# Substitutions in a minibinder against a bacterial Ig-like domain-containing protein

Target sequence: MSLTTPARTKMGSKLMALTLAAGLLAGPIAVDAAPAEAATKKCAVKMSNSKPRQYSNTWVNVSKVGSKAKVETIAHYKTTKTKKKATASKKGRASLKYYISGATPGKKVSVTVTAKKGKTTWKCSTSFKPVKKR

Starting minibinder, 86 residues: GSSEEAFDRFLRKNFTPKKMKKNYKEFKKKVKKLKKKARKLSPKKRRKFYRMMRDALLHNGEEILNGEIDFEEFFAGFGDAIEDLQ

Here is the predicted structure of the unmutated complex.
């Protein structure tokens, strides 16, 4: 009479343990992994001259990005956008030269910065206001 | 118009294919696009626009010829200038 009890215990434990353990690994772990590859950090940026005269140069000085990160800056003028690209130094710095053509005096031009290296993105922004040519 | 013709003469004298070499094609294309926009201005405002363009090209002429100023960047500000004049 008691010989069947050990077999049932063996059968019940094996079925429960095997079935439930296999189910645990397949589903929720793969779905829960929101990739960290979209990590976004804040960089630093400063204009060399935030009030550049028309027909002169100003520089967008980017820092606190990854070493050798690929930097892109966009100046948002009234009618156009001017995009520039550079590779950051080993110290995480880049300087991008902008020529201020006939841009509207007194109108703020925002400058957006995006830098990327591997899984990391850096974003920051600054602005400048053109001044009329003397 | 006569202001456009005067500007074209200025360009032919100062921004020749020989001086600009491989950059001439892009320069000419950008100028053509701006001239189309400038034709929508009144004659008085169009003269003012072409004076601004000529003055900028004289001021920065060597930098434009040497490629130290990007043509896209140079001409972008004149799109704003046309808008301001309208």
């Amino acid at each position: 009479m008691s010989l069947t009890t050990p077999a049932r215990t063996k059968m019940g434990s094996k079925l429960m343990a095997l079935t439930l353990a296999a189910g645990l690994l397949a589903g929720p772990i793969a779905v829960d992994a929101a990739p960290a590859e979209a990590a976004t950090k804040k960089c630093a940026v400063k204009m060399s001259n935030s009030k550049p005269r028309q027909y002169s140069n100003t520089w967008v000085n980017v820092s606190k990005v990854g070493s050798k990160a690929k930097v892109e800056t966009i100046a948002h003028y009234k009618t156009t956008k001017t995009k520039k690209k550079a590779t950051a130094s080993k110290k995480g710095r880049a300087s991008l030269k902008y020529y201020i053509s006939g841009a509207t005096p007194g109108k703020k031009v925002s400058v957006t910065v995006t830098a990327k290296k591997g899984k990391t993105t850096w974003k920051c922004s600054t602005s400048f206001k053109p001044v009329k040519k003397r | 118009g006569s202001s456009e013709e005067a500007f074209d003469r200025f360009l032919r004298k100062n921004f020749t294919p020989k001086k600009m070499k491989k950059n001439y094609k892009e320069f000419k294309k950008k100028v053509k696009k701006l001239k189309k926009k400038a034709r929508k201005l009144s004659p008085k405002k169009r003269r003012k626009f072409y004076r601004m363009m000529r003055d900028a090209l004289l001021h920065n002429g060597e930098e434009i010829l040497n490629g130290e100023i990007d043509f896209e960047e140079f001409f972008a500000g004149f799109g704003d200038a046309i808008e301001d004049l309208q």

The site on this Ig-like domain-containing protein combines strand residues, including Tyr55, Lys84 and Lys97 to Tyr99, with loops that carry Tyr77 to Thr80, Ser101 to Pro105, and Lys133. The binder meets it with helices 3 and 4 and the loop between them.

All structures and binding outcomes here are computed predictions, with no experiment behind them. Each round makes a substitution in the incumbent, the best design so far, and is judged against it.

## Round 1: E73A

Q: Binder Glu73, in helix 4, forms a salt bridge with target Lys84, hydrogen-bonds to the Tyr99 backbone, and rests against Thr82, Tyr98 and Tyr99. Is binding increased, decreased or unchanged by E73A?

A: Greatly decreased, by prediction. The variant has no reliable modelled placement on the target, probably because alanine lacks the carboxylate that makes the polar contacts. The starting design remains the incumbent.

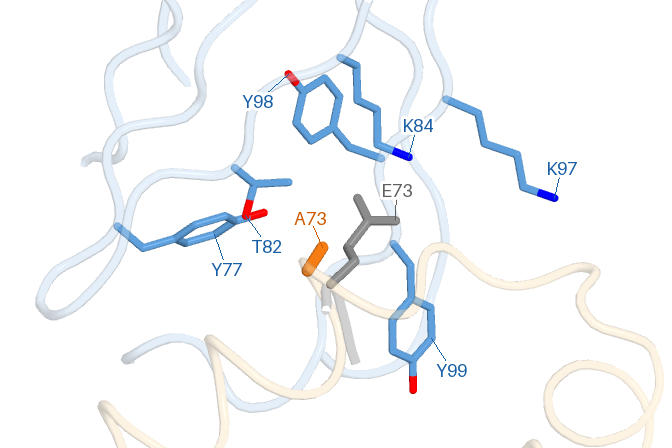
E73A is overlaid on the earlier pose, with the old side chain gray, the new one orange, and target residues including Lys84 and Tyr99 blue. Here and below, any dashes link polar atoms that lie close in one sampled model; the description keeps to bonds found in a majority of the models.

## Round 2: H59R

Q: Binder His59, in helix 3, only grazes target Tyr55. Does H59R leave affinity intact?

A: Predicted affinity actually increases, and this variant becomes the incumbent. Arg59 lies against target Lys133, while binder Asp80 gains contact with target Ala103 and loses its hydrogen bond to the Lys78 backbone. Arginine's longer reach may add enough packing to outweigh placing two positive charges together.

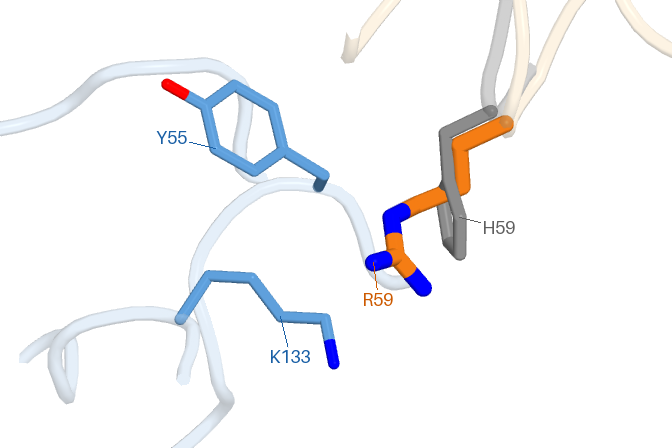
H59R is shown with target Tyr55 and Lys133.

## Round 3: E73D

Q: Binder Glu73 pairs with target Lys84 and contacts Thr82, Tyr98 and Tyr99. Is shortening it through E73D deleterious to binding?

A: No, it is predicted to be about neutral. Asp73 loses contact with target Thr82 but keeps the salt bridge and the bond to the Tyr99 backbone, and its own backbone bonds to Ser101. Among other shifts, binder Asp70 also pairs with target Lys84. Charge seems to matter more than length here. The incumbent keeps Glu73.

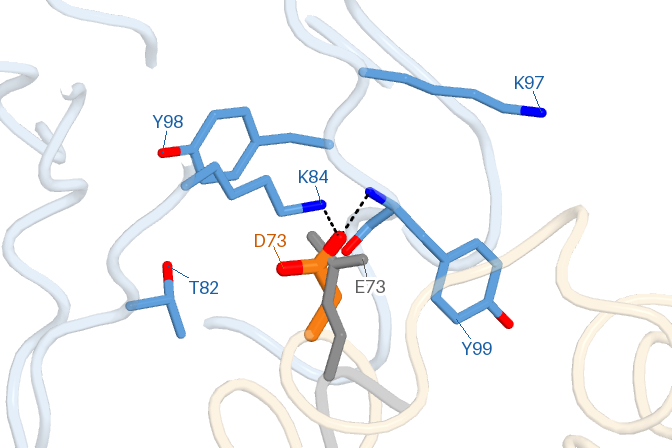
E73D is shown with target Thr82, Lys84, Tyr98 and Tyr99.

## Round 4: A81S

Q: Binder Ala81, in helix 4, makes marginal contact with target Gly102. What is the expected affinity change for A81S?

A: An increase is expected. Ser81 hydrogen-bonds to the backbone of target Gly102, so the hydroxyl plausibly supplies a polar partner for that loop at little cost in bulk. A81S joins H59R in the incumbent.

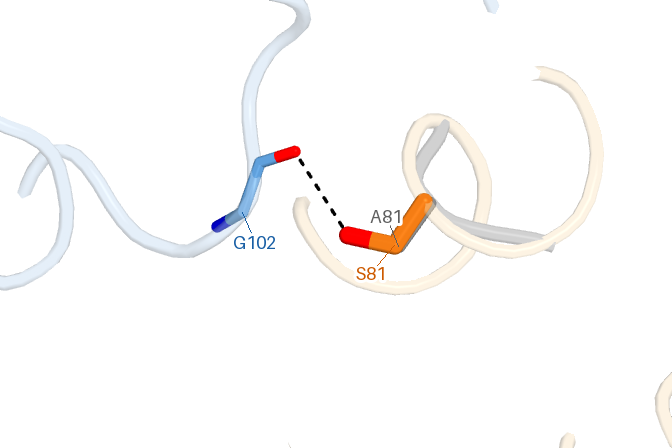
A81S is shown beside target Gly102.

## Round 5: I69S

Q: Binder Ile69, in the loop between helices 3 and 4, leans on target Tyr99. Does I69S increase binding, decrease it or leave it unchanged?

A: It decreases predicted binding sharply, and no convincing bound arrangement emerges. Small, polar serine probably cannot replace isoleucine's hydrophobic cover over the ring. Ile69 stays.

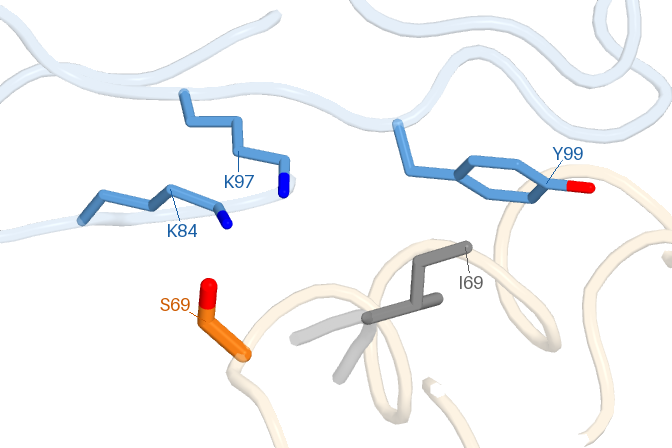
I69S is overlaid on the earlier pose near target Lys84, Lys97 and Tyr99.

## Round 6: G79A

Q: Binder Gly79, in helix 4, just brushes target Thr79. Does affinity survive G79A intact?

A: No, predicted affinity drops steeply. Ala79 lightly touches target Thr79 and Thr80, and the backbone of binder Glu68 loses a hydrogen bond to target Lys97. These small changes hardly explain the drop, though the helix may need glycine to approach the target loop closely. Gly79 stays.

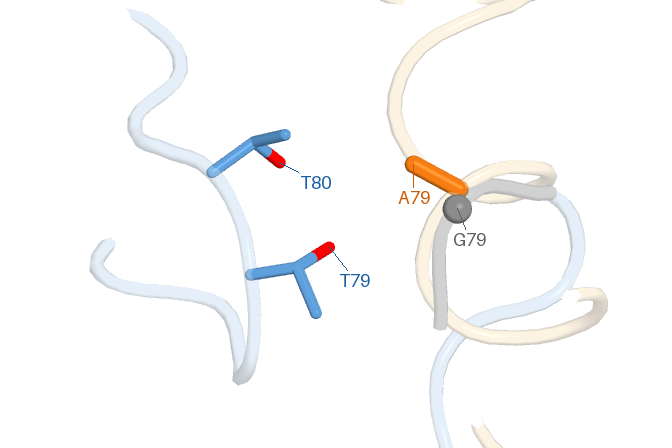
G79A is shown with target Thr79 and Thr80.

## Round 7: R59H

Q: In the incumbent, binder Arg59 lies against both Tyr55 and Lys133 of the target. Is the reversion R59H deleterious?

A: Yes, it is predicted to be deleterious. His59 only skims target Tyr55 and no longer reaches Lys133. This agrees with round 2 and suggests that arginine's reach still helps with Ser81 present. Arg59 is retained.

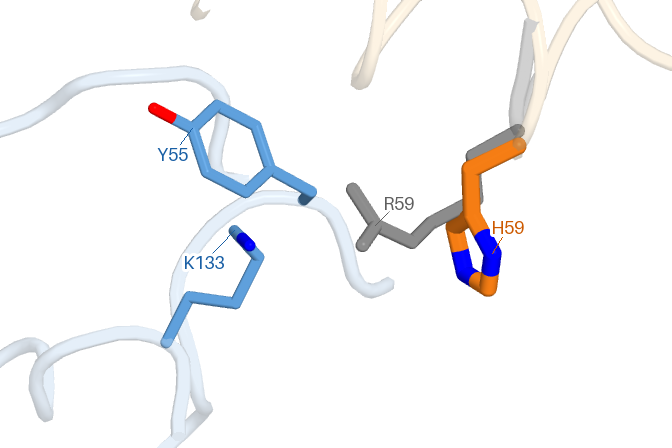
R59H is shown with target Tyr55 and Lys133.

## Round 8: D70T

Q: Binder Asp70, in the loop, has no persistent contact with the target. What affinity change is expected for D70T?

A: A predicted decrease, so Asp70 stays. Thr70 has no lasting contact either. Elsewhere, binder Glu68 loses its backbone bond to target Lys97, while helix 4 gains contacts with target Tyr77 and Lys78. This mixed picture does not explain the result, although losing a negative charge near a lysine-rich surface may contribute.

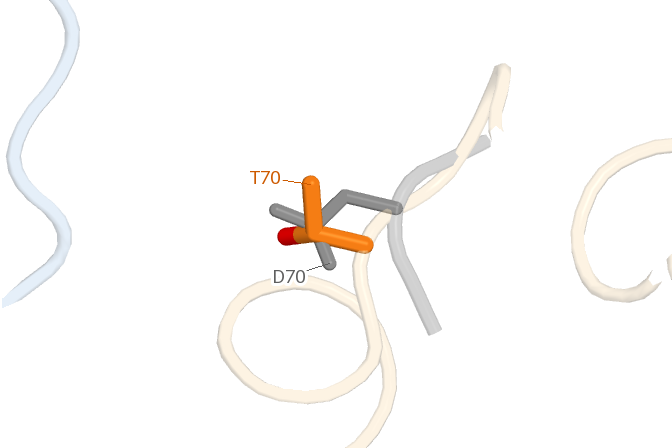
D70T is shown with no target residue close enough to draw.

## Round 9: F78E

Q: Binder Phe78, in helix 4, sits against target Tyr55. Should binding after F78E be classed as increased, decreased or unchanged?

A: Strongly decreased in the prediction, with no dependable binding orientation. Glutamate likely removes a ring-to-ring contact and puts a charge where a nonpolar surface fits better. Phe78 stays.

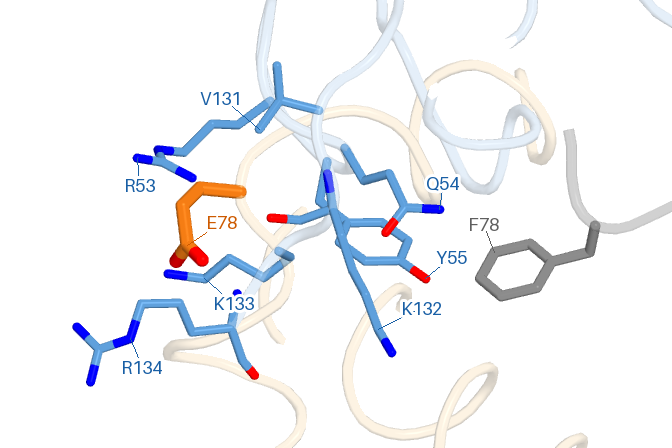
F78E is overlaid on the earlier pose near target residues including Arg53, Tyr55 and Lys133.

## Round 10: F78L

Q: F78L replaces the same binder ring, next to target Tyr55, with an aliphatic side chain. Does it leave affinity intact?

A: No, predicted affinity falls a long way, and the binder again cannot be placed reliably. Hydrophobicity alone appears insufficient, which points to the size or flat aromatic face of phenylalanine. The incumbent is unchanged.

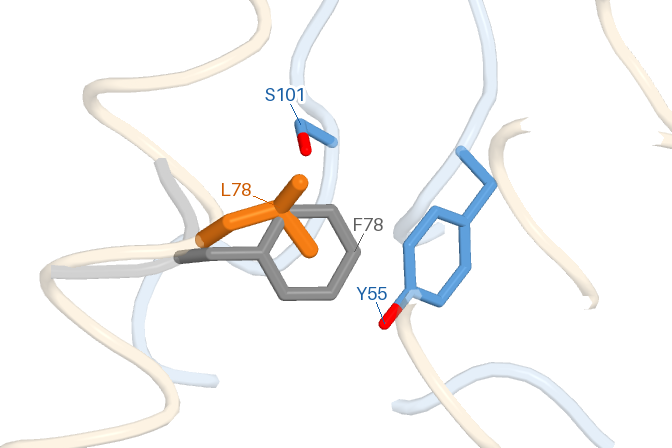
F78L is shown with target Tyr55 and Ser101.

## Round 11: G79N

Q: Binder Gly79 sits at the edge of contact with target Thr79. Is G79N, which introduces an amide, deleterious?

A: Yes, severely so in the prediction. Asn79 only grazes target Thr79 and Thr80 and adds no hydrogen bond to them. The contacts again explain little, but the losses with both alanine and asparagine suggest there is scant room for a side chain. Gly79 stays.

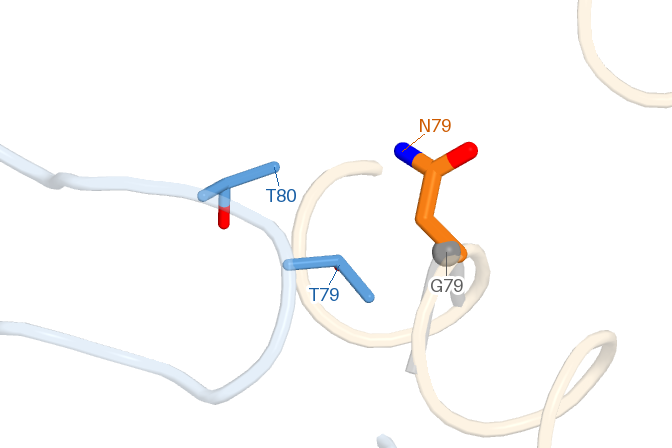
G79N is shown with target Thr79 and Thr80.

## Round 12: E83R

Q: Binder Glu83, in helix 4, rests on target Thr79. What is the expected affinity change for E83R?

A: A large predicted decrease, with no well-defined complex. Target Lys78 is nearby, so reversing the charge may turn attraction into repulsion, though arginine's bulk could also matter. Glu83 stays.

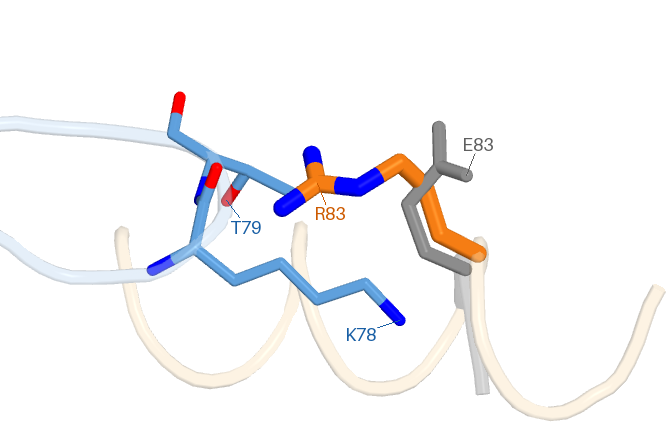
E83R is overlaid on the earlier pose beside target Lys78 and Thr79.

## Round 13: E73R

Q: Binder Glu73 bridges to target Lys84 and bonds to the Tyr99 backbone. Is binding increased, decreased or unchanged by E73R?

A: Computed binding is greatly decreased, and the binder's position becomes uncertain. Arginine cannot form a salt bridge with lysine and probably repels it. Together with the alanine and aspartate results, this suggests that the position needs an acid. Glu73 stays.

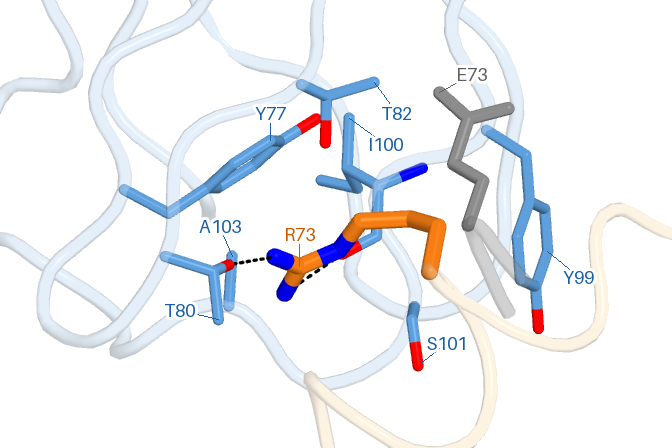
E73R is shown with target residues including Tyr77, Thr82, Tyr99 and Ser101.

## Round 14: D84L

Q: Binder Asp84, in helix 4, forms a salt bridge with target Lys78 and both touches and hydrogen-bonds to Thr104. Is affinity intact after D84L?

A: No, modelled affinity drops heavily, and no trustworthy bound structure results. Leucine can make neither polar interaction, which likely frees this end of the helix from the target loops. Asp84 stays.

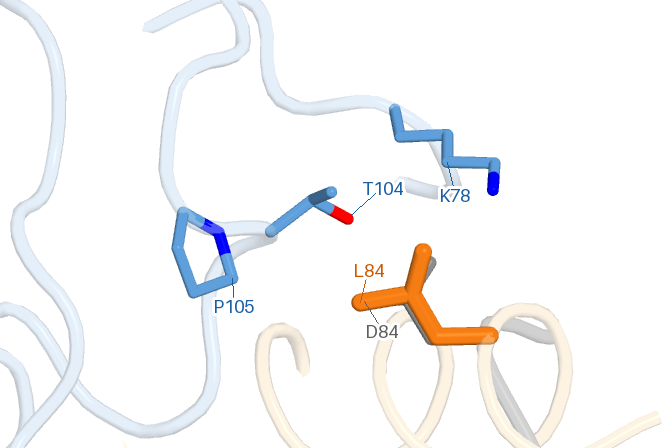
D84L is overlaid on the earlier pose with target Lys78, Thr104 and Pro105.

## Round 15: A56L

Q: Binder Ala56, in helix 3, nestles against target Tyr55. Is A56L deleterious to binding?

A: Yes, predicted binding weakens. Leu56 still contacts target Tyr55, but binder Asn60 loses its packing against target Tyr99. The larger side chain may nudge helix 3 away from the surface. Ala56 stays.

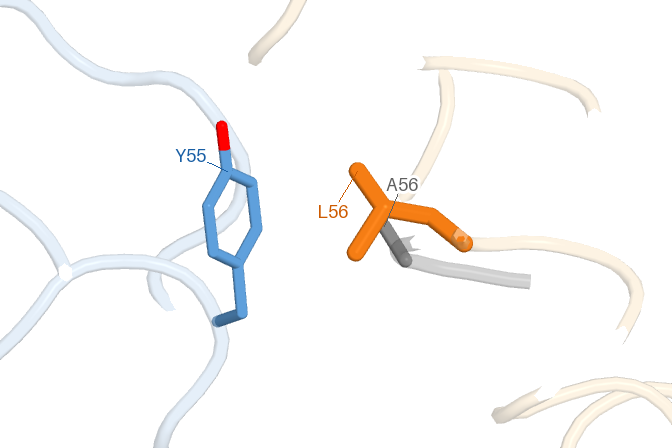
A56L is shown beside target Tyr55.

## Round 16: F74M

Q: Binder Phe74, in helix 4, lies against target Tyr99 while its backbone hydrogen-bonds to Ser101. What affinity change is expected for F74M?

A: A large decrease is predicted, although Met74 keeps both interactions. Binder Phe78 parts from target Tyr55, and binder Asp80 loses its backbone bond to target Thr79. New salt bridges to target Lys84 and Lys97 and a new bond to Ser101 apparently do not compensate. The ring may set the seating of the whole helix. Phe74 stays.

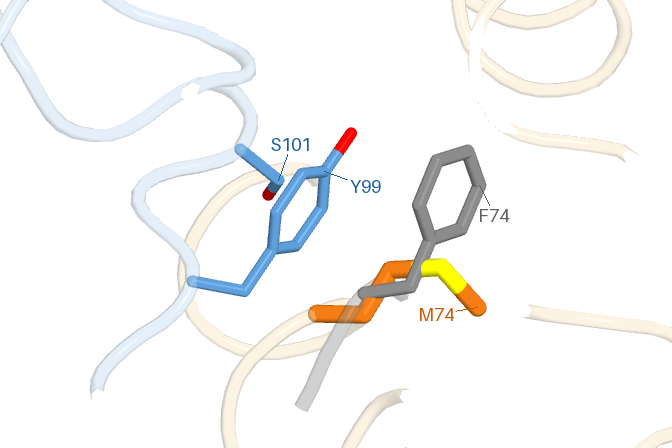
F74M is shown with target Tyr99 and Ser101.

## The resulting design

The best design carries H59R and A81S. Its interface is modelled with confidence, and it is predicted to bind far better than the start.

Final sequence: GSSEEAFDRFLRKNFTPKKMKKNYKEFKKKVKKLKKKARKLSPKKRRKFYRMMRDALLRNGEEILNGEIDFEEFFAGFGDSIEDLQ

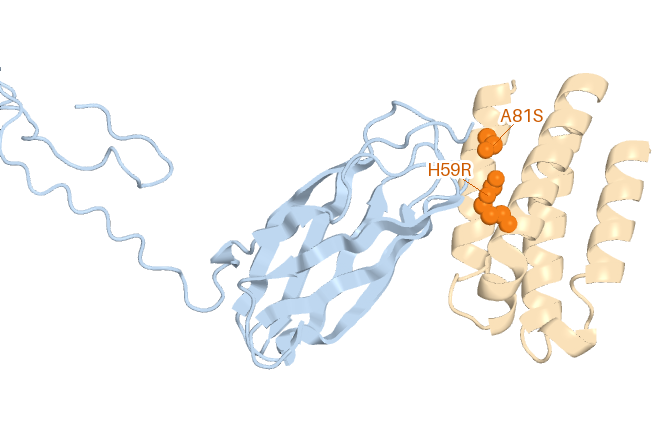
The final complex shows the target in pale blue and the binder in pale orange, with the side chains changed by H59R and A81S as orange spheres.

## What this target wants from a binder

The predictions favor nonpolar cover for the target's tyrosines: binder Ile69 and Phe74 on Tyr99, and binder Phe78 and the small Ala56 on Tyr55. Both phenylalanines appear to need their rings.

They also favor acids facing the target's lysines. Binder position 73 takes glutamate or aspartate opposite target Lys84, binder Asp84 pairs with target Lys78, and binder Glu83 lies nearby. Binder Asn60 and Asp80 hydrogen-bond to target Tyr99 and Thr79 respectively, though no substitution tests them.

The predicted gains come from positions that start with only marginal contact: a long arginine at binder position 59 reaches target Lys133 and Tyr55, and a small hydroxyl at binder position 81 bonds to the backbone of target Gly102.

The predictions argue against removing or reversing the binder's tested negative charges, even at Asp70, which has no steady partner. They also disfavor serine at 69, a charged or aliphatic residue at 78, methionine at 74, added bulk at 56, and a side chain in place of Gly79.